Mutations in a minibinder against a bacterial zinc-binding protein

The target is a bacterial zinc-binding protein, or possibly one domain of it: MENPENSSCLCGTSEYMVLACSGSCDLGRITDLVARRLRDNGVRKMNCLAVVGAGIEKSIENFKTKNILMLDGCPIDCGKQILDKAGFANYKYMRVTDLGLKKGQTPVTEDVVNLVYEKAEIIY

The starting design is a minibinder of 87 residues: GSEKERKEILRERLYEKEEEVEKIARKITRKARKKGMNKLMEKVGDRFYELEQAYPKVEEMSIEEIKELGEKFNEFEKELREIKKEL

Computed backbone of the complex, before any changes:
């Protein structure tokens, strides 16, 4: 069943992307650090959420071919809203506050980043 | 109340089960990733994600909903342990 054209198209199903809100608060910083650790450990490629927010259509169409994990820091869900407005339908989503961490009260330490990272790396 | 106590006990057991399941799933996905077993990674990761989406709402759940989620984690754990034996 392996068709050369299908094999080249399968790179989309094996390409894993992470996007982070990377907001200014402690939890936004955590999403940024977790996304970069996922990239550094070869779990996912990291791309810029801002490209989607800016409406860069070629990039959006490319991103829609990927297995996406979207990381938001808090219930404002900025990243989720950006992806939904751009018509993304099949992404995985993680909100850091859902893990019990509280905005403005979460030290950005190795232990906290690792706690979030360890959950994020399992999601596919 | 007695119902309040019972619910708290069930929540504690659910949190412990989730932690145990997460550890097993992480070991499996890490090994699968090293071996390039993308289908296995996706199967495990999708199931973990599905259960984790319900997990933050546990404080709002009825006793019956907590038990149902616990059963789903138990079923997932059984599957993970079978996968681990062959991995």
């Amino acid at each position: 069943m392996e068709n050369p054209e299908n094999s080249s198209c399968l790179c989309g199903t094996s390409e894993y992307m992470v996007l982070a809100c990377s907001g200014s608060c402690d939890l936004g910083r955590i999403t940024d650090l977790v996304a970069r650790r996922l990239r550094d450990n070869g779990v996912r490629k990291m791309n810029c959420l801002a490209v989607v927010g800016a409406g860069i259509e070629k990039s959006i169409e490319n991103f829609k071919t990927k297995n996406i994990l979207m990381l938001d820091g808090c219930p404002i869900d900025c990243g989720k809203q950006i992806l939904d407005k751009a018509g993304f339908a099949n992404y995985k989503y993680m909100r850091v506050t859902d893990l019990g961490l509280k905005k403005g009260q979460t030290p950005v330490t190795e232990d906290v980043v690792n706690l979030v990272y360890e959950k994020a790396e399992i999601i596919y | 109340g007695s119902e309040k106590e019972r619910k708290e006990i069930l929540r504690e057991r659910l949190y412990e089960k989730e932690e145990e399941v997460e550890k097993i799933a992480r070991k499996i996905t890490r090994k699968a990733r090293k071996k390039g077993m993308n289908k296995l990674m996706e199967k495990v990761g999708d199931r973990f994600y599905e259960l984790e989406q319900a997990y933050p709402k546990v404080e709002e759940m009825s006793i019956e909903e907590i038990k149902e989620l616990g059963e789903k984690f138990n079923e997932f754990e059984k599957e993970l342990r079978e996968i681990k034996k062959e991995l």

The site combines a target helix bearing Glu118, Lys119, Glu121 and Ile122, the adjoining Ile123 and Tyr124, and a strand from Lys92 to Arg95. The binder's first helix forms salt bridges with the target helix, while its second lays Phe48 and Tyr49 against the isoleucines and the strand. All structures and outcomes here are computed, and none has been confirmed by experiment.

Trial 1 puts tyrosine in place of Glu52 in the binder's second helix, and computed binding goes up. The glutamate's salt bridge to target Lys119 gives way to ring contacts with Met94 and Leu99, suggesting that covering this nonpolar patch is worth more than the charge pair. This variant becomes the working design, the basis for further mutations and comparisons.

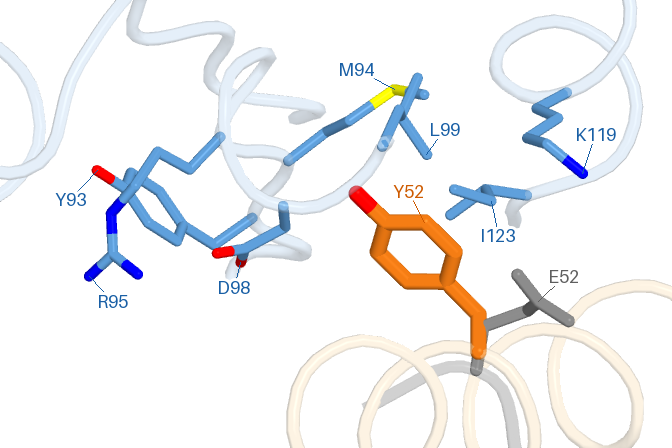
Tyrosine in place of Glu52 near target Met94, Leu99 and Lys119, with the old side chain gray, the new one orange and target residues blue. These views use one predicted model apiece and draw its polar contacts as dashes; the text goes by what most predictions agree on, which may be fewer bonds.

Trial 2 combines glycine in place of Ala25, valine in place of Ile28 and glutamate in place of Tyr52, and is predicted to bind far more weakly. Position 52 leaves target Met94 and Leu99 without recovering its salt bridge. In the first helix, glycine only grazes target Ile122, where alanine rested, and position 28 has no lasting contact either way. Lost packing and a more flexible helix may both contribute.

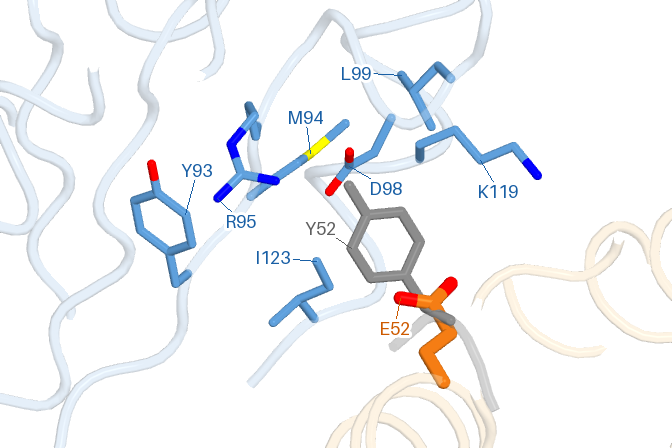
Glutamate in place of Tyr52, with target Met94, Leu99 and Lys119.

In trial 3, leucine in place of Arg26 in the first helix is expected to enhance affinity. Leucine lies against target Glu118, Glu121 and Ile122 as arginine did, but without the salt bridge to Glu118. A compact nonpolar side chain probably suits the isoleucine and the carbon stems of the glutamates. The working design takes on Leu26.

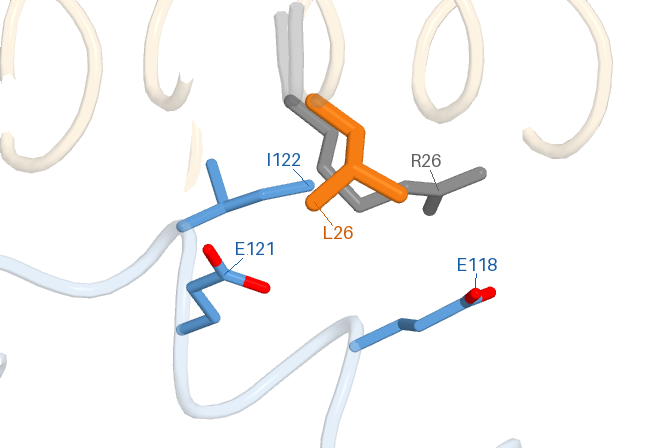
Leucine in place of Arg26, with target Glu118, Glu121 and Ile122.

With phenylalanine in place of Tyr49 in trial 4, computed binding goes down. The ring still meets target Lys92 and Ile123 and now rests on Tyr93, but it cannot hydrogen bond to the Tyr93 backbone. That bond appears valuable, since a new one from binder Tyr52 to the backbone of target Arg95 does not compensate.

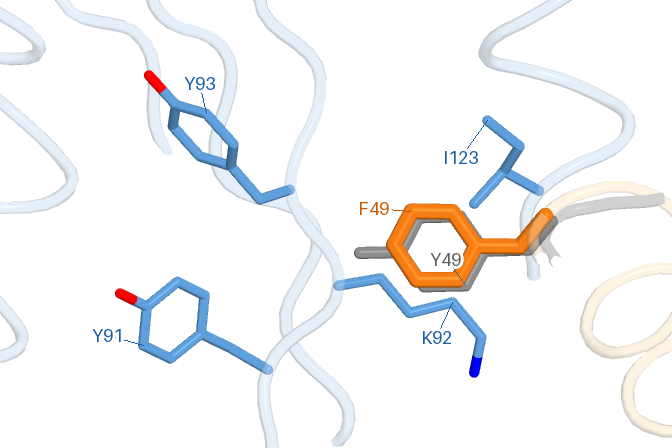
Phenylalanine in place of Tyr49, with target Lys92, Tyr93 and Ile123.

Trial 5, leucine in place of Phe48, is predicted to bind much worse. Leucine keeps target Ile122 and Ile123 but no longer reaches Lys119. Packing also shifts around Ile122, which gains binder Glu22 and Thr29 and loses Ala25. The branched side chain may seat the helices differently from the flat ring.

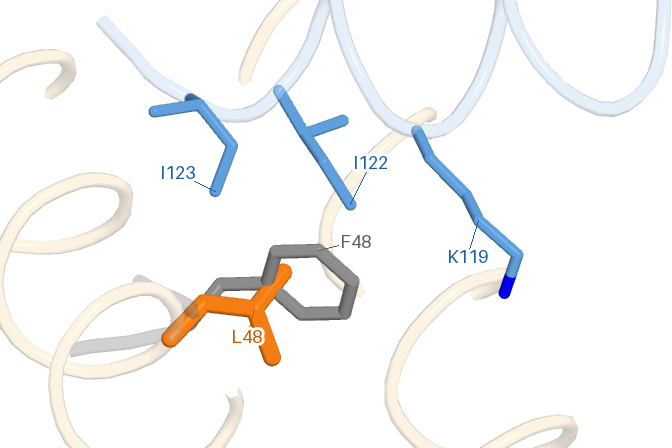
Leucine in place of Phe48, with target Lys119, Ile122 and Ile123.

Trial 6 introduces glutamine in place of Glu22, tyrosine in place of Leu26 and lysine in place of Arg30, a first-helix combination computed to be unfavorable. Gln22 trades a salt bridge with target Lys119 for hydrogen bonds to Glu118 and Lys119. Tyr26 touches the same residues as leucine, and Lys30 lacks arginine's salt bridge to target Glu121. Weaker charge pairing is a plausible cause, though no mutation is isolated.

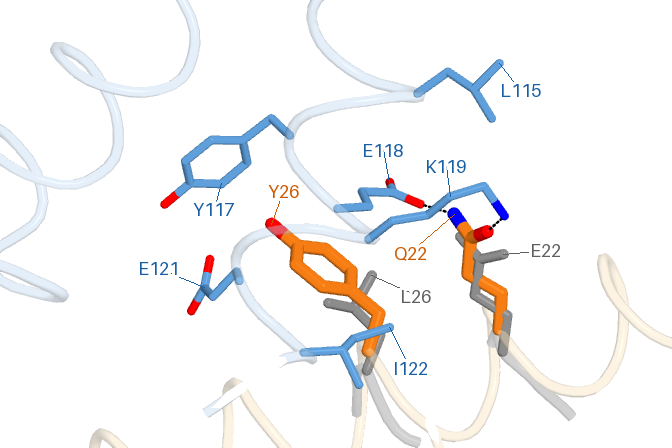
Tyrosine in place of Leu26 and glutamine in place of Glu22, with target Glu118, Lys119, Glu121 and Ile122.

Lysine in place of Tyr49, in trial 7, is expected to reduce affinity sharply. The binder cannot be placed reliably, so its new contacts are unknown. Removing the ring and its backbone hydrogen bond while bringing positive charge near target Lys92 could account for this.

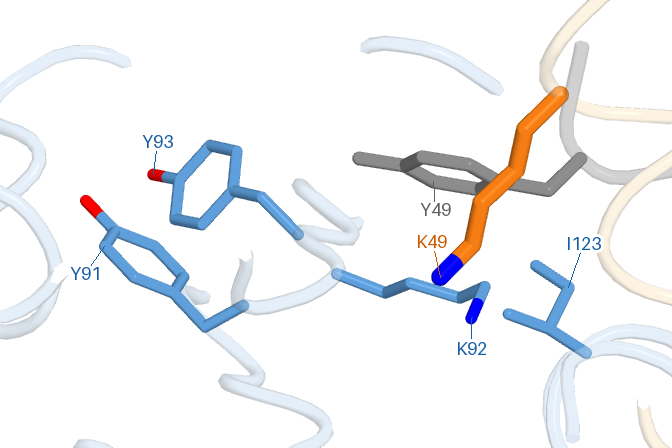
Lysine in place of Tyr49, overlaid on the earlier design's pose beside target Lys92, Tyr93 and Ile123.

Trial 8 puts tyrosine in place of Arg30 and is predicted to bind more weakly. Arginine lay along target Glu121 and paired with its charge, whereas tyrosine finds no consistent partner. Binder Leu26 also loses touch with Glu121. Since lysine also failed to form the bridge in trial 6, arginine's reach may matter along with its charge.

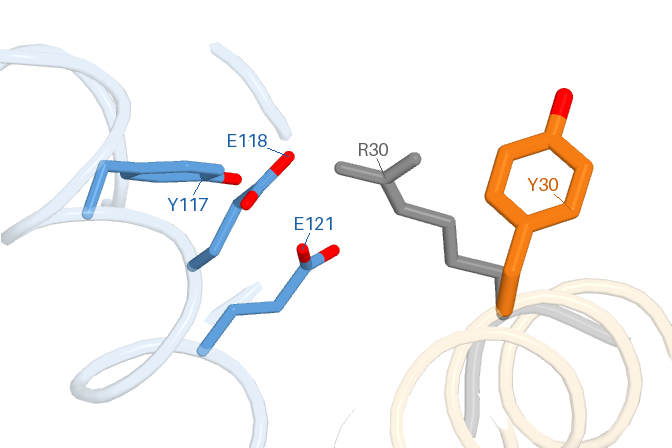
Tyrosine in place of Arg30, with target Tyr117, Glu118 and Glu121.

Trial 9 brings isoleucine in place of Thr29, alanine in place of Glu42 and alanine in place of Gly45, and computed binding goes down steeply. Position 29 stays marginal. In the second helix, Ala42 gives up the hydrogen bond to target Tyr16, while Ala45 presses on target Ile123 and Tyr124, which glycine only skimmed. The added methyl group might crowd a close approach, but the effects cannot be separated.

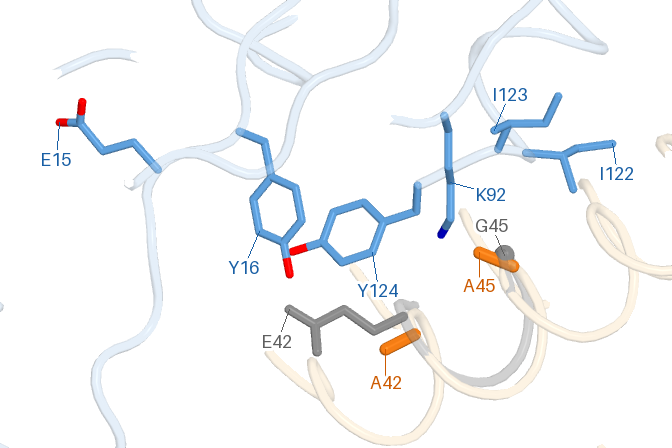
Alanine in place of both Gly45 and Glu42, with target Tyr16, Ile123 and Tyr124.

Trial 10 has alanine in place of Glu42, tryptophan in place of Tyr55 and threonine in place of Pro56, and is predicted to bind more tightly. Tyr55 hardly reached target Asp98, whereas Trp55 lies against target Lys119, as binder Tyr52 now does too. Thr56 keeps proline's contact with Asp98, and Ala42 again loses the bond to target Tyr16. Aromatic cover for the lysine's carbon chain could help, as could removing proline from the second helix. All three mutations enter the working design, and Ala42 alone now seems an unlikely explanation for trial 9.

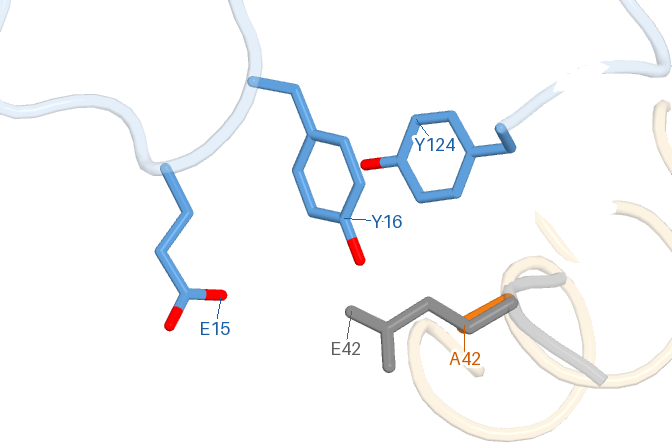
Alanine in place of Glu42, with target Glu15, Tyr16 and Tyr124.

In trial 11, glutamate in place of Arg33, asparagine in place of Phe48 and lysine in place of Tyr52 are together computed to be highly unfavorable. No dependable arrangement of the complex emerges. The mutations reverse a first-helix charge that paired with target Glu121 and remove rings that covered Met94, Leu99, Ile122 and Ile123, and any of these changes could contribute.

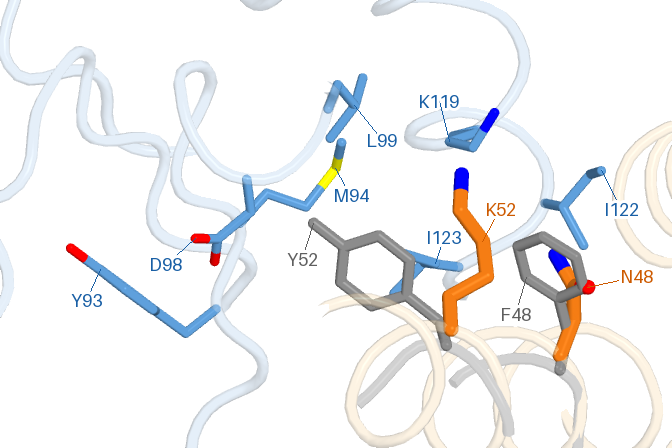
Lysine in place of Tyr52 and asparagine in place of Phe48, overlaid on the earlier design's pose near target Met94, Leu99, Ile122 and Ile123.

Tyrosine in place of Phe48, in trial 12, leaves computed binding essentially unchanged. The ring stays on target Ile122 and Ile123, although neither it nor binder Tyr52 now lies against Lys119. That contact thus seems dispensable, and ring shape may better explain the earlier leucine result. The working design keeps Phe48.

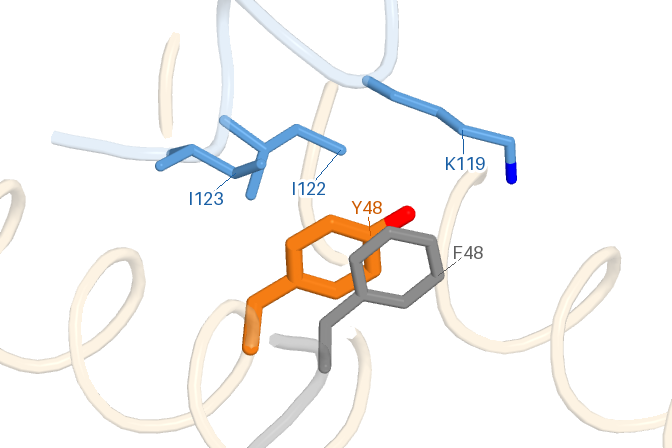
Tyrosine in place of Phe48, with target Lys119, Ile122 and Ile123.

Trial 13, serine in place of Phe48, is predicted to bind worse. Serine retains only target Ile122. Binder Tyr52 loses target Leu99 and Lys119, and binder Trp55 shifts from Lys119 to Leu99, so the ring may also help position its neighbors. The contacts do not explain why serine costs less than leucine did, though the working designs differ.

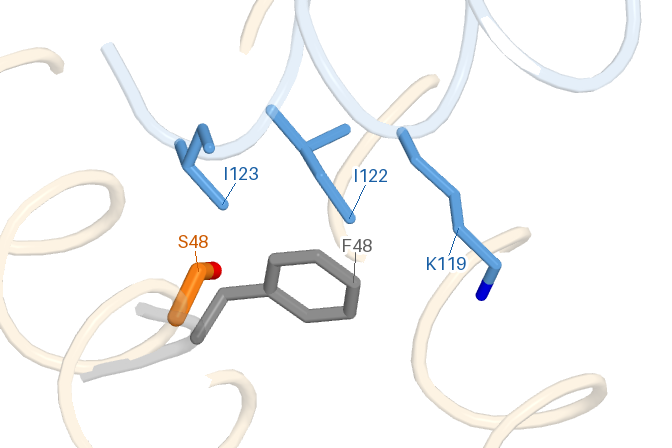
Serine in place of Phe48, with target Lys119, Ile122 and Ile123.

In trial 14, glutamine in place of Tyr52 is expected to reduce affinity. Tyrosine spanned target Met94, Leu99, Lys119 and Ile123, while glutamine merely brushes Leu99 and Lys119, and binder Trp55 also parts from that lysine. Like glutamate, this flexible polar side chain seems a poor match for a largely nonpolar patch.

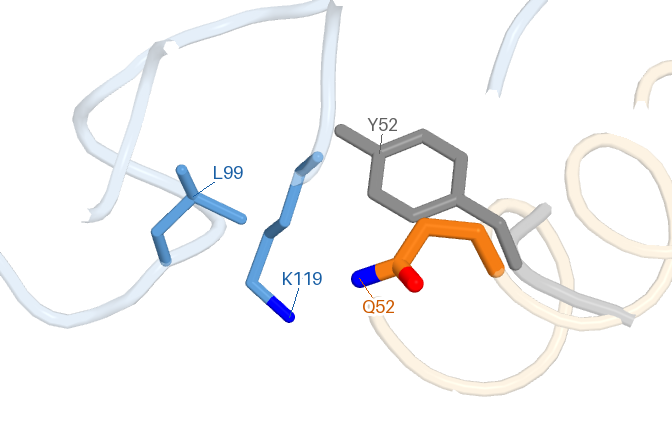
Glutamine in place of Tyr52 near target Leu99 and Lys119, with the old binder overlaid on the new pose.

Trial 15 puts methionine in place of Thr29, and predicted affinity stays about level. Threonine scarcely met the target, whereas methionine reaches its Ile122 and Tyr124. Binder Tyr52 meanwhile loses target Met94, which may offset the gain. Thr29 is retained.

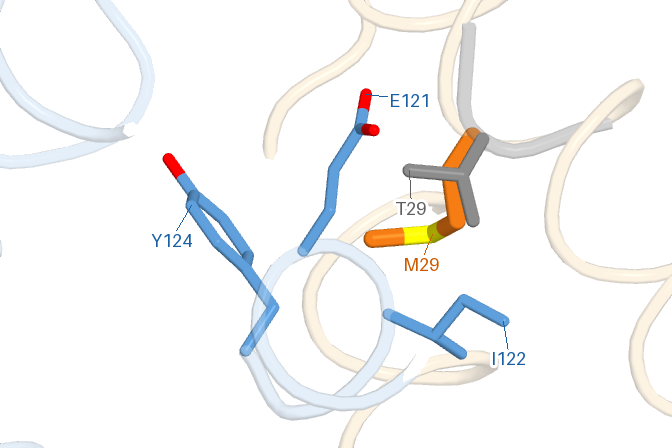
Methionine in place of Thr29, with target Glu121, Ile122 and Tyr124.

With arginine in place of Glu18 in trial 16, computed binding goes down. A salt bridge from the first helix to target Lys119 becomes a meeting of positive charges, and binder Tyr52 loses target Lys119 and Ile123. Repulsion and lost packing probably outweigh a new bridge between binder Arg30 and target Glu118.

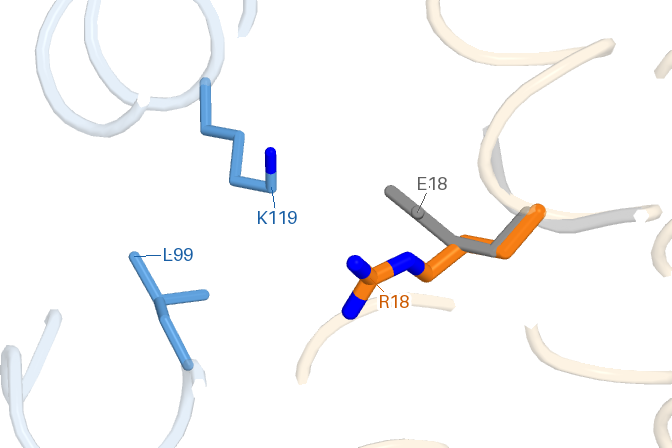
Arginine in place of Glu18 near target Leu99 and Lys119, with the old binder overlaid on the new pose.

The best design is that of trial 10, which differs from the start by Leu26, Ala42, Tyr52, Trp55 and Thr56. It is predicted to bind far better than the starting design, and its interface is modelled with confidence.

Its sequence is: GSEKERKEILRERLYEKEEEVEKIALKITRKARKKGMNKLMAKVGDRFYELYQAWTKVEEMSIEEIKELGEKFNEFEKELREIKKEL

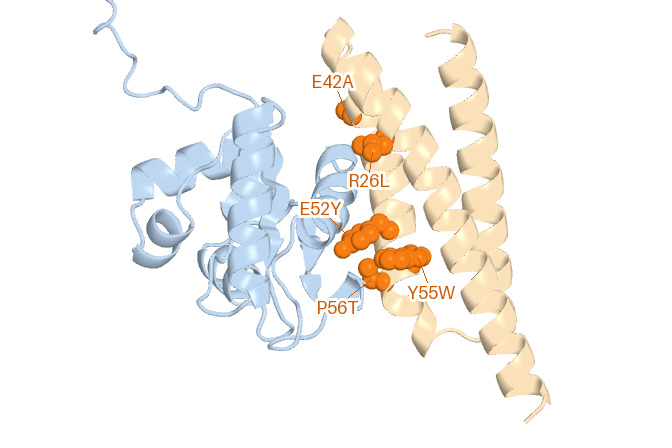
The final complex, with the target pale blue, the binder pale orange and the side chains that differ from the start as orange spheres.

The predictions favor an aromatic face on the binder's second helix. This means phenylalanine or tyrosine at 48 over target Ile122 and Ile123, tyrosine at 49 to hydrogen bond with the target Tyr93 backbone, and tyrosine at 52 over target Met94 and Leu99. Binder Trp55, Thr56 and Ala42 are supported only as a set. On the first helix, the predictions favor leucine at 26 against target Ile122, flanked by complementary charges: glutamate at 18 for target Lys119 and arginine at 30 for target Glu121. Binder Glu22 and Arg33 make similar pairings but, like Ala25 and Gly45, were changed only in combinations, so the case for keeping them is weaker. The changes computed to be worth avoiding are losing the ring at 48, 49 or 52, dropping the hydroxyl at 49, breaking the salt bridge at 30, and placing positive charge beside the target's lysines.